User: My target is a secreted protein from Nocardiaceae, possibly just one domain of it: MKRTISYLAATALFGAGLAVAAAPAQADPGPCQLGWSNVEPRSCAQNSFNLAPVFALGNGACVGMFSVGGTAFDGPLYQYSEAPGAAHAVVVRVIPGFSPIGTWGPQLLACDATAVVDWHNVDTGQRGSVSRFVPGWQRLGPTTIVADTGPGRVQLTVRTDGPSIPANAEVFVP

My starting minibinder is: DEVERRAKKLLKMLKKLVKKLKKAVKNGEDPSYLQPEAFYVFSQMEKILKENPEYHEFFKEAIKRMQ

Structure prediction before any mutation:
Amino acid sequence: MKRTISYLAATALFGAGLAVAAAPAQADPGPCQLGWSNVEPRSCAQNSFNLAPVFALGNGACVGMFSVGGTAFDGPLYQYSEAPGAAHAVVVRVIPGFSPIGTWGPQLLACDATAVVDWHNVDTGQRGSVSRFVPGWQRLGPTTIVADTGPGRVQLTVRTDGPSIPANAEVFVP
Amino acid sequence: DEVERRAKKLLKMLKKLVKKLKKAVKNGEDPSYLQPEAFYVFSQMEKILKENPEYHEFFKEAIKRMQ
Repeated sequence: MKRTISYLAATALFGAGLAVAAAPAQADPGPCQLGWSNVEPRSCAQNSFNLAPVFALGNGACVGMFSVGGTAFDGPLYQYSEAPGAAHAVVVRVIPGFSPIGTWGPQLLACDATAVVDWHNVDTGQRGSVSRFVPGWQRLGPTTIVADTGPGRVQLTVRTDGPSIPANAEVFVP
Repeated sequence: DEVERRAKKLLKMLKKLVKKLKKAVKNGEDPSYLQPEAFYVFSQMEKILKENPEYHEFFKEAIKRMQ
């Protein structure tokens, strides 16, 4: 009859038990850059886009247009990027001023304004809004706004926090 | 003069555009239908500014008074 060694082991069972065999996590591909690269860091998976210019009432008694473009990317962006560490996101670049007649006309009057990026990831259902102050006339580069959207099809609206004609796009975030 | 007349006409159009934009936003309406007029007005203002750079201050001061 008998038995059973199965009763032995309380301590050993506790000690042995409980490593769940997880599948290995898929390794991230490491930091990337938005530019072209044959060397480190790798080029991100990315989709660049331009939007219609945003007509807006700026701060104070100001009327202006803002040039808007951006890039959707997998990331994480490397440490010397516009947004170090951002992943599965969109960087929106806003420049005060716009030349409606092309590259050879003077820029129109630029305004200070707060730009707002509203986003909707239609694959996840997540939504968000990110804003940043855009100084009017300046000689620095664009104002960068990062939307942490997650991967998927993302609908973007770029506007100001005041009266404006918004610009829209749908982009795929890798 | 002719440039001043053109500039004042564009500022009148811009003033109307600003009023329409404010109204649309106040009413919760999408102002996107105003985009062609906004583009036209700024295109014409840019043409004046290319030929007459001194009109930068003229437009800037007039726009300040629109609000």

Where does it sit?

Advisor: Its three helices cover a largely nonpolar target surface: strand residues Phe55, Leu57, Val63 and Met65, a loop from Phe98 to Trp104, and another from Pro163 to Pro166. All structures and outcomes here are computed predictions, untested by experiment.

User: Binder Ser43, in helix 2, grazes target Pro100 and Ile101. Does the S43T mutant hold on more tightly?

Advisor: Seemingly yes, by prediction. Thr43 rests against target Pro100, probably because its extra methyl group suits the nonpolar ring. This becomes the best design so far, the basis for each new mutant and comparison until something beats it.

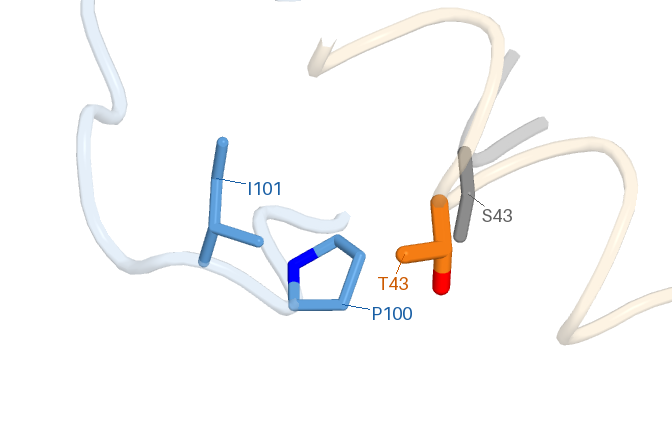
S43T beside target Pro100 and Ile101, with the old side chain gray, the new one orange and target residues blue. Only one of the repeated predictions is pictured each time, with dashes for its possible hydrogen bonds; the text counts only contacts that most of the models share.

User: Binder Pro31, in a loop, lies against target Ile165 and Pro166. Label P31F as gain, loss or neutral for binding.

Advisor: A large predicted loss. No reliable bound arrangement emerges, so contacts cannot explain it. Proline's rigid ring may be needed to shape this loop.

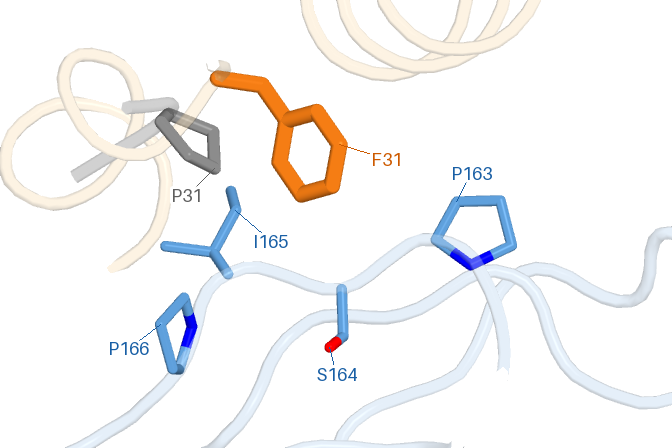
P31F near target Pro163, Ser164, Ile165 and Pro166.

User: Is binding better after P31D with H56F? Besides that proline, this replaces binder His56 in helix 3, which touches target Pro106 and Leu108.

Advisor: No, it is predicted to be far worse, again without a dependable placement. Losing proline could be enough, but the two effects cannot be separated.

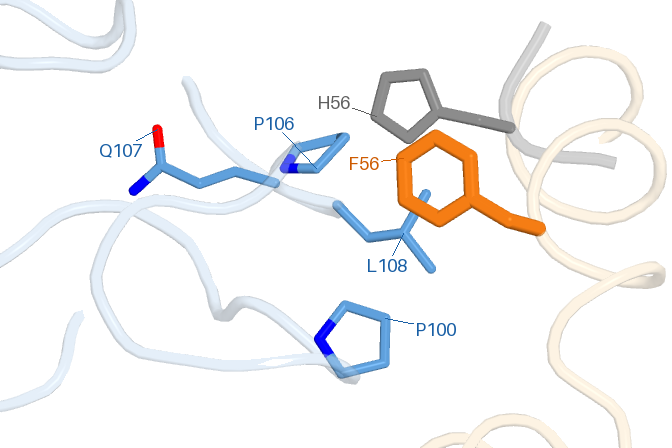
H56F near target Pro100, Pro106, Gln107 and Leu108.

User: Binder Gln35, in helix 2, leans on target Ile165. Is Q35S worth synthesizing for tighter binding?

Advisor: No, it is expected to bind worse. Serine hardly reaches target Ile165 and is probably too short to cover it.

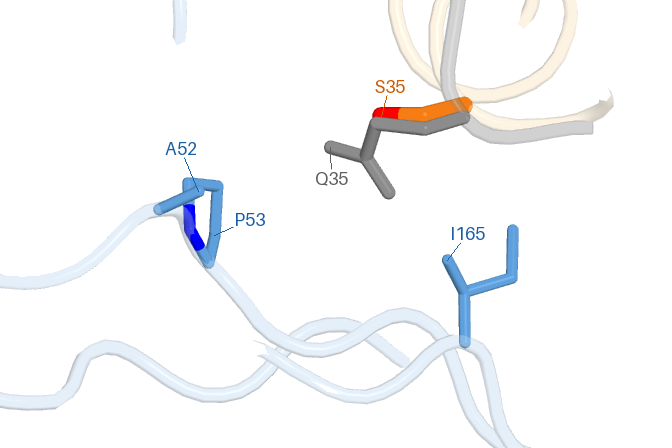
Q35S beside target Ala52, Pro53 and Ile165.

User: Take binder Pro31, on target Ile165 and Pro166, and binder His56, on target Pro106 and Leu108. Does P31I with H56N sacrifice binding strength?

Advisor: Yes, predicted strength falls sharply. Ile31 keeps only target Ile165, Asn56 keeps only target Pro106, and binder Phe39 leaves target Phe98 and Pro100. An altered loop may contribute, though either substitution could be responsible.

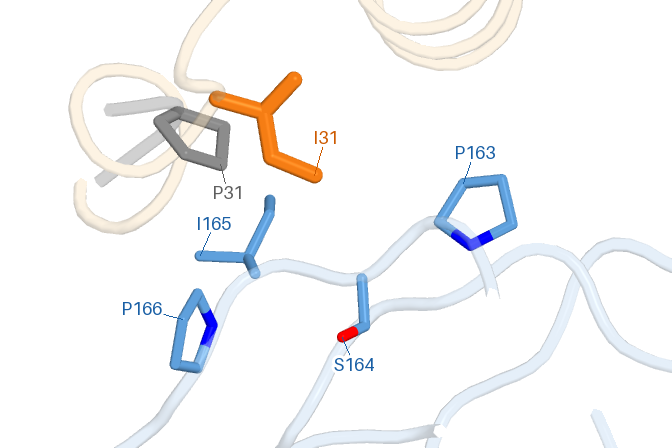
P31I with target Pro163 through Pro166.

User: Binder Phe42, in helix 2, contacts target Phe55, Gly64, Met65 and Leu109, while the binder's terminal Gln67 touches target Ala61. Does F42M with Q67F grip more tightly?

Advisor: Seemingly yes; the modelled grip tightens, and both are carried forward. Met42 retains those neighbors and adds target Val63. Phe67 spreads across target Leu57, Ala61, Cys62 and Val63. A flexible chain in the middle and a ring over that nonpolar patch plausibly fit better, although binder Glu46 loses hydrogen bonds to the target backbone. Neither substitution can take sole credit.

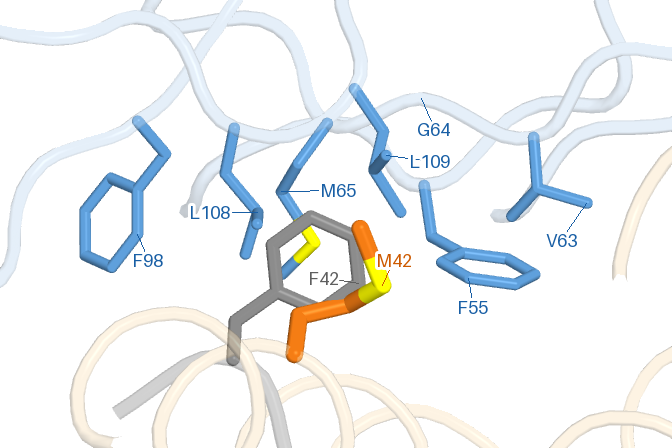
F42M among target Phe55, Val63, Gly64, Met65 and Leu109.

User: Binder Lys22, in helix 1, lies along target Leu57. Is K22R a gain, a loss or neutral?

Advisor: Neutral, as predicted, so lysine stays. Arginine touches the same leucine, suggesting that either side chain's hydrocarbon stem serves.

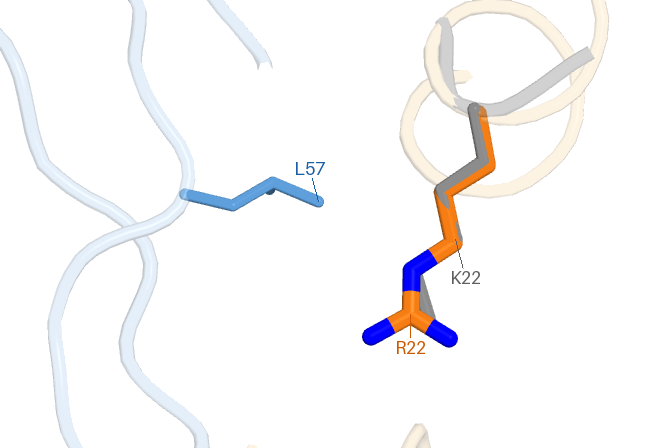
K22R beside target Leu57.

User: Binder Leu17 and Leu21, in helix 1, both meet target Phe55; the latter also meets target Leu57, Pro163 and Ser164. Is binding better after L17F with L21F, or not?

Advisor: Not better; computed binding is far worse. The rings keep those contacts and Phe21 adds target Ile165, but binder Leu14 and Met42 lose target Phe55. The extra bulk probably pushes neighboring side chains away.

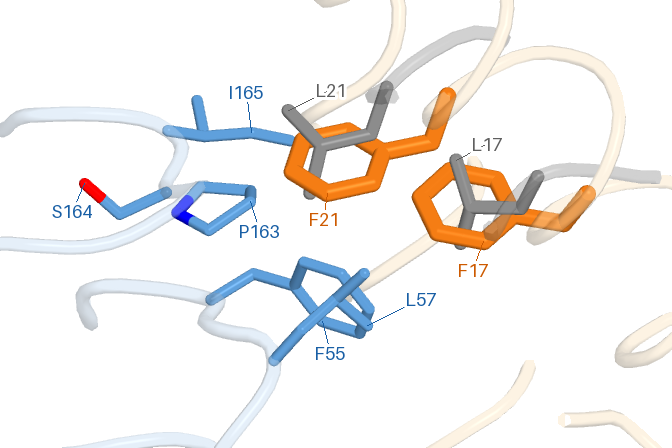
L21F and L17F near target Phe55, Leu57 and Pro163 through Ile165.

User: Binder Lys50, in helix 2, skims target Ile101, and binder Phe67 covers the patch around target Ala61. Is K50E with F67N worth making?

Advisor: No, weaker binding is expected. Glu50 only brushes target Pro100. Asn67 hydrogen-bonds to the backbone of target Ala61 but gives up Leu57, Cys62 and Val63. That bond may not repay the lost nonpolar cover, though the charge reversal could also matter.

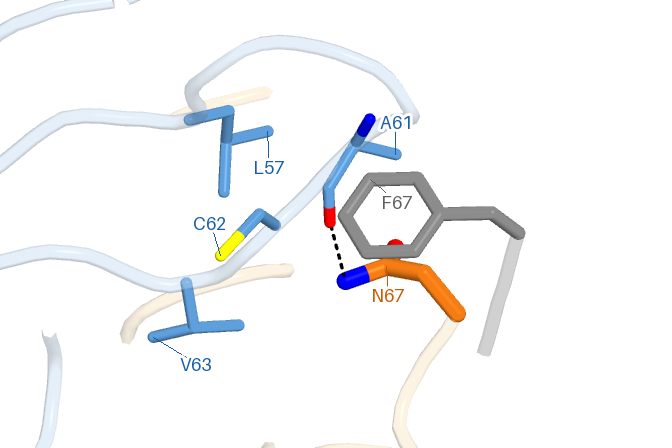
F67N beside target Leu57, Ala61, Cys62 and Val63.

User: Binder Leu34, in helix 2, scarcely reaches target Ile165, and binder His56 now just grazes target Leu109. Does L34F with H56L sacrifice strength?

Advisor: No, predicted strength improves, and both join the best design so far. Phe34 still scarcely reaches target Ile165, whereas Leu56 settles against target Gln107 and Leu108. Binder Glu46 regains its hydrogen bond to the target Ile101 backbone, and the backbone of binder Leu49 bonds to target Trp104. Leucine may seat this edge more snugly.

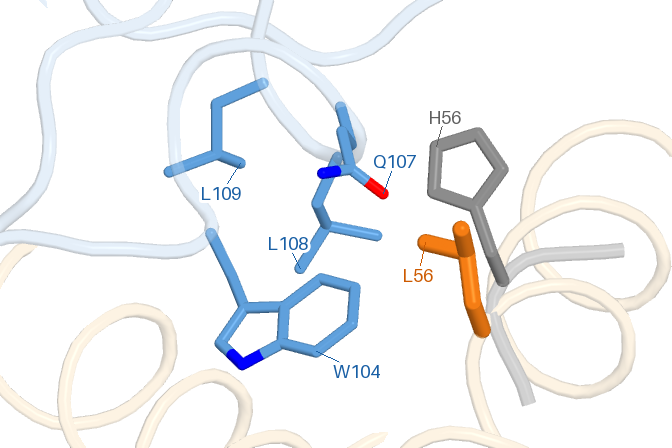
H56L near target Trp104, Gln107, Leu108 and Leu109.

User: Binder Lys50 lightly touches target Ile101 and Trp104, as binder Phe59 in helix 3 does target Leu108. Does K50W with F59M hold on more tightly?

Advisor: Seemingly not; its modelled grip loosens. Trp50 contacts target Ile101, Gly105 and Pro106, but Met59 has no stable partner, and binder Phe39 loses target Pro100. Accommodating tryptophan, or removing the phenylalanine ring, may disturb the existing fit.

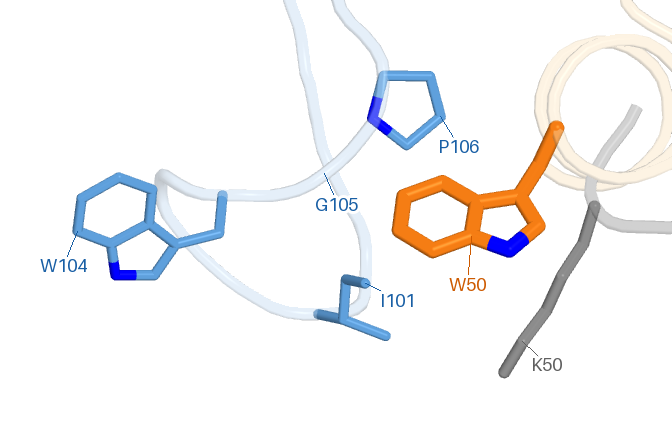
K50W beside target Ile101, Trp104, Gly105 and Pro106.

User: Binder Leu14 and Leu17, in helix 1, both press on target Phe55. Label L14Y with L17F as gain, loss or neutral.

Advisor: A large predicted loss, with no trustworthy arrangement to inspect. As with the earlier aromatic pair, crowding around target Phe55 is a plausible cause.

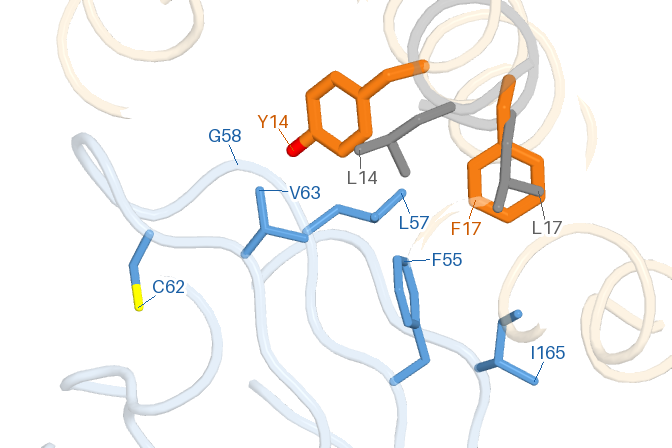
L14Y and L17F near target Phe55, Leu57 and Val63.

User: Binder Leu56 meets target Gln107 and Leu108, and binder Phe67 spans target Leu57 and Ala61 through Val63. Is binding better after L56M with F67H?

Advisor: No, the prediction is far worse. The binder shifts, with Met56 against target Pro100, Ile101, Pro106 and Leu108, while His67 makes no lasting contact. The more polar ring may release that end, though methionine could also drive the movement.

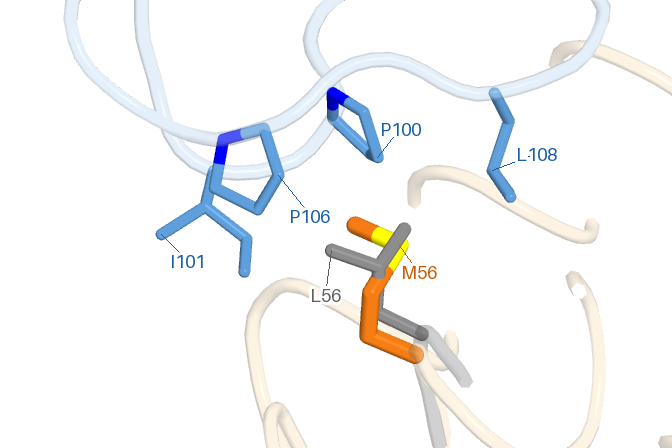
L56M near target Pro100, Ile101, Pro106 and Leu108, with the old binder overlaid on the new placement.

User: In helix 2, binder Gln35 now brushes target Ala52, Pro53 and Ile165, and binder Leu49 contacts target Trp104 and Leu108. Is Q35W with L49I worth synthesizing?

Advisor: No, it is expected to bind worse. Trp35 engages those neighbors and hydrogen-bonds to the target Pro53 backbone, but Ile49 loses both packing and the backbone bond with target Trp104. Isoleucine branches close to the backbone, which may unsettle this spot, although its effect is not isolated.

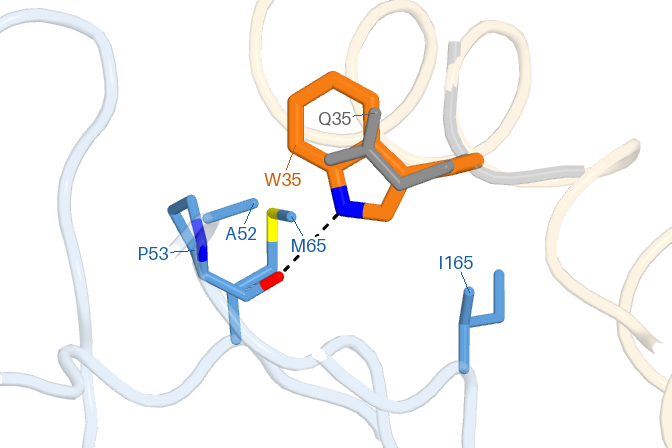
Q35W beside target Ala52, Pro53, Met65 and Ile165.

User: L56H alone restores histidine where the binder's leucine meets target Gln107 and Leu108. Does it sacrifice strength?

Advisor: Yes, computed strength drops. His56 merely grazes target Trp104, and binder Met45 loses target Leu108. This isolates a contribution from leucine, probably through its nonpolar fit against the target's short helix.

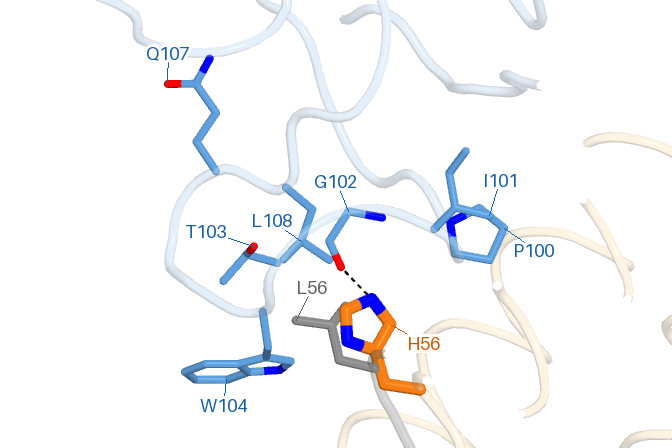
L56H near target Pro100 through Trp104, Gln107 and Leu108.

User: Binder Lys60, in helix 3, skims the same target Gln107 and Leu108 that binder Leu56 covers. Does L56F with K60R grip more tightly?

Advisor: Seemingly not; the predicted grip loosens greatly. Phe56 retains only target Leu108, Arg60 finds no consistent partner, and the backbone bond from binder Leu49 to target Trp104 disappears. The ring may fit less well than leucine, but arginine could share the blame.

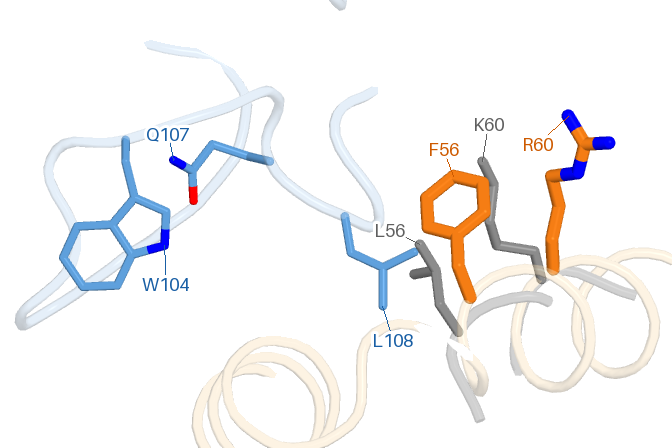
L56F and K60R beside target Trp104, Gln107 and Leu108.

User: In helix 2, binder Phe39 rests on target Phe98 and Pro100, and binder Glu46 hydrogen-bonds to the target backbone from Ile101 through Trp104. Is F39E with E46A a gain, a loss or neutral?

Advisor: A predicted loss. Glu39 touches target Pro53 instead, and Ala46 hardly reaches target Phe98. Both may hurt: a charge replaces a nonpolar ring, and alanine's side chain cannot accept hydrogen bonds.

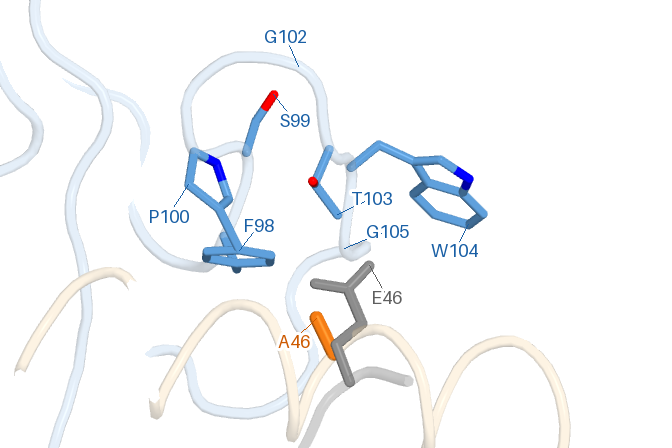
E46A near target Phe98, Ser99, Pro100 and Gly102 through Gly105.

User: Which design comes out best overall, and what does this target want?

Advisor: The best carries L34F, F42M, S43T, H56L and Q67F. It is predicted to bind far better than the start, with a confidently modelled interface. Its sequence is: DEVERRAKKLLKMLKKLVKKLKKAVKNGEDPSYFQPEAFYVMTQMEKILKENPEYLEFFKEAIKRMF

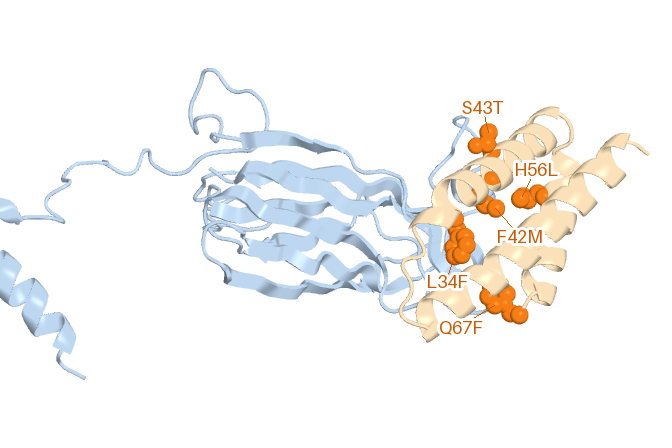
The final complex, with the target pale blue, the binder pale orange and side chains that differ from the start as orange spheres.

The predictions favor nonpolar side chains sized to their sites. Around target Phe55, that means binder leucines at 14, 17 and 21, with Met42 alongside. Binder Phe39 and Thr43 cover target Pro100, binder Leu56 meets target Gln107 and Leu108, and binder Phe67 covers the patch around target Leu57 and Val63. The target's Trp104 loop takes hydrogen bonds with binder Glu46 and the backbone of binder Leu49. Binder position 22 accepts lysine or arginine, while the value of Phe34 is unresolved.

The predictions disfavor replacing binder Pro31, shortening Gln35 to serine, or putting aromatic pairs on helix 1. Polar residues at binder positions 39 and 67 also fare poorly, though only tried alongside other substitutions. New contacts alone are no guarantee, since several mutants add some while losing the surrounding fit.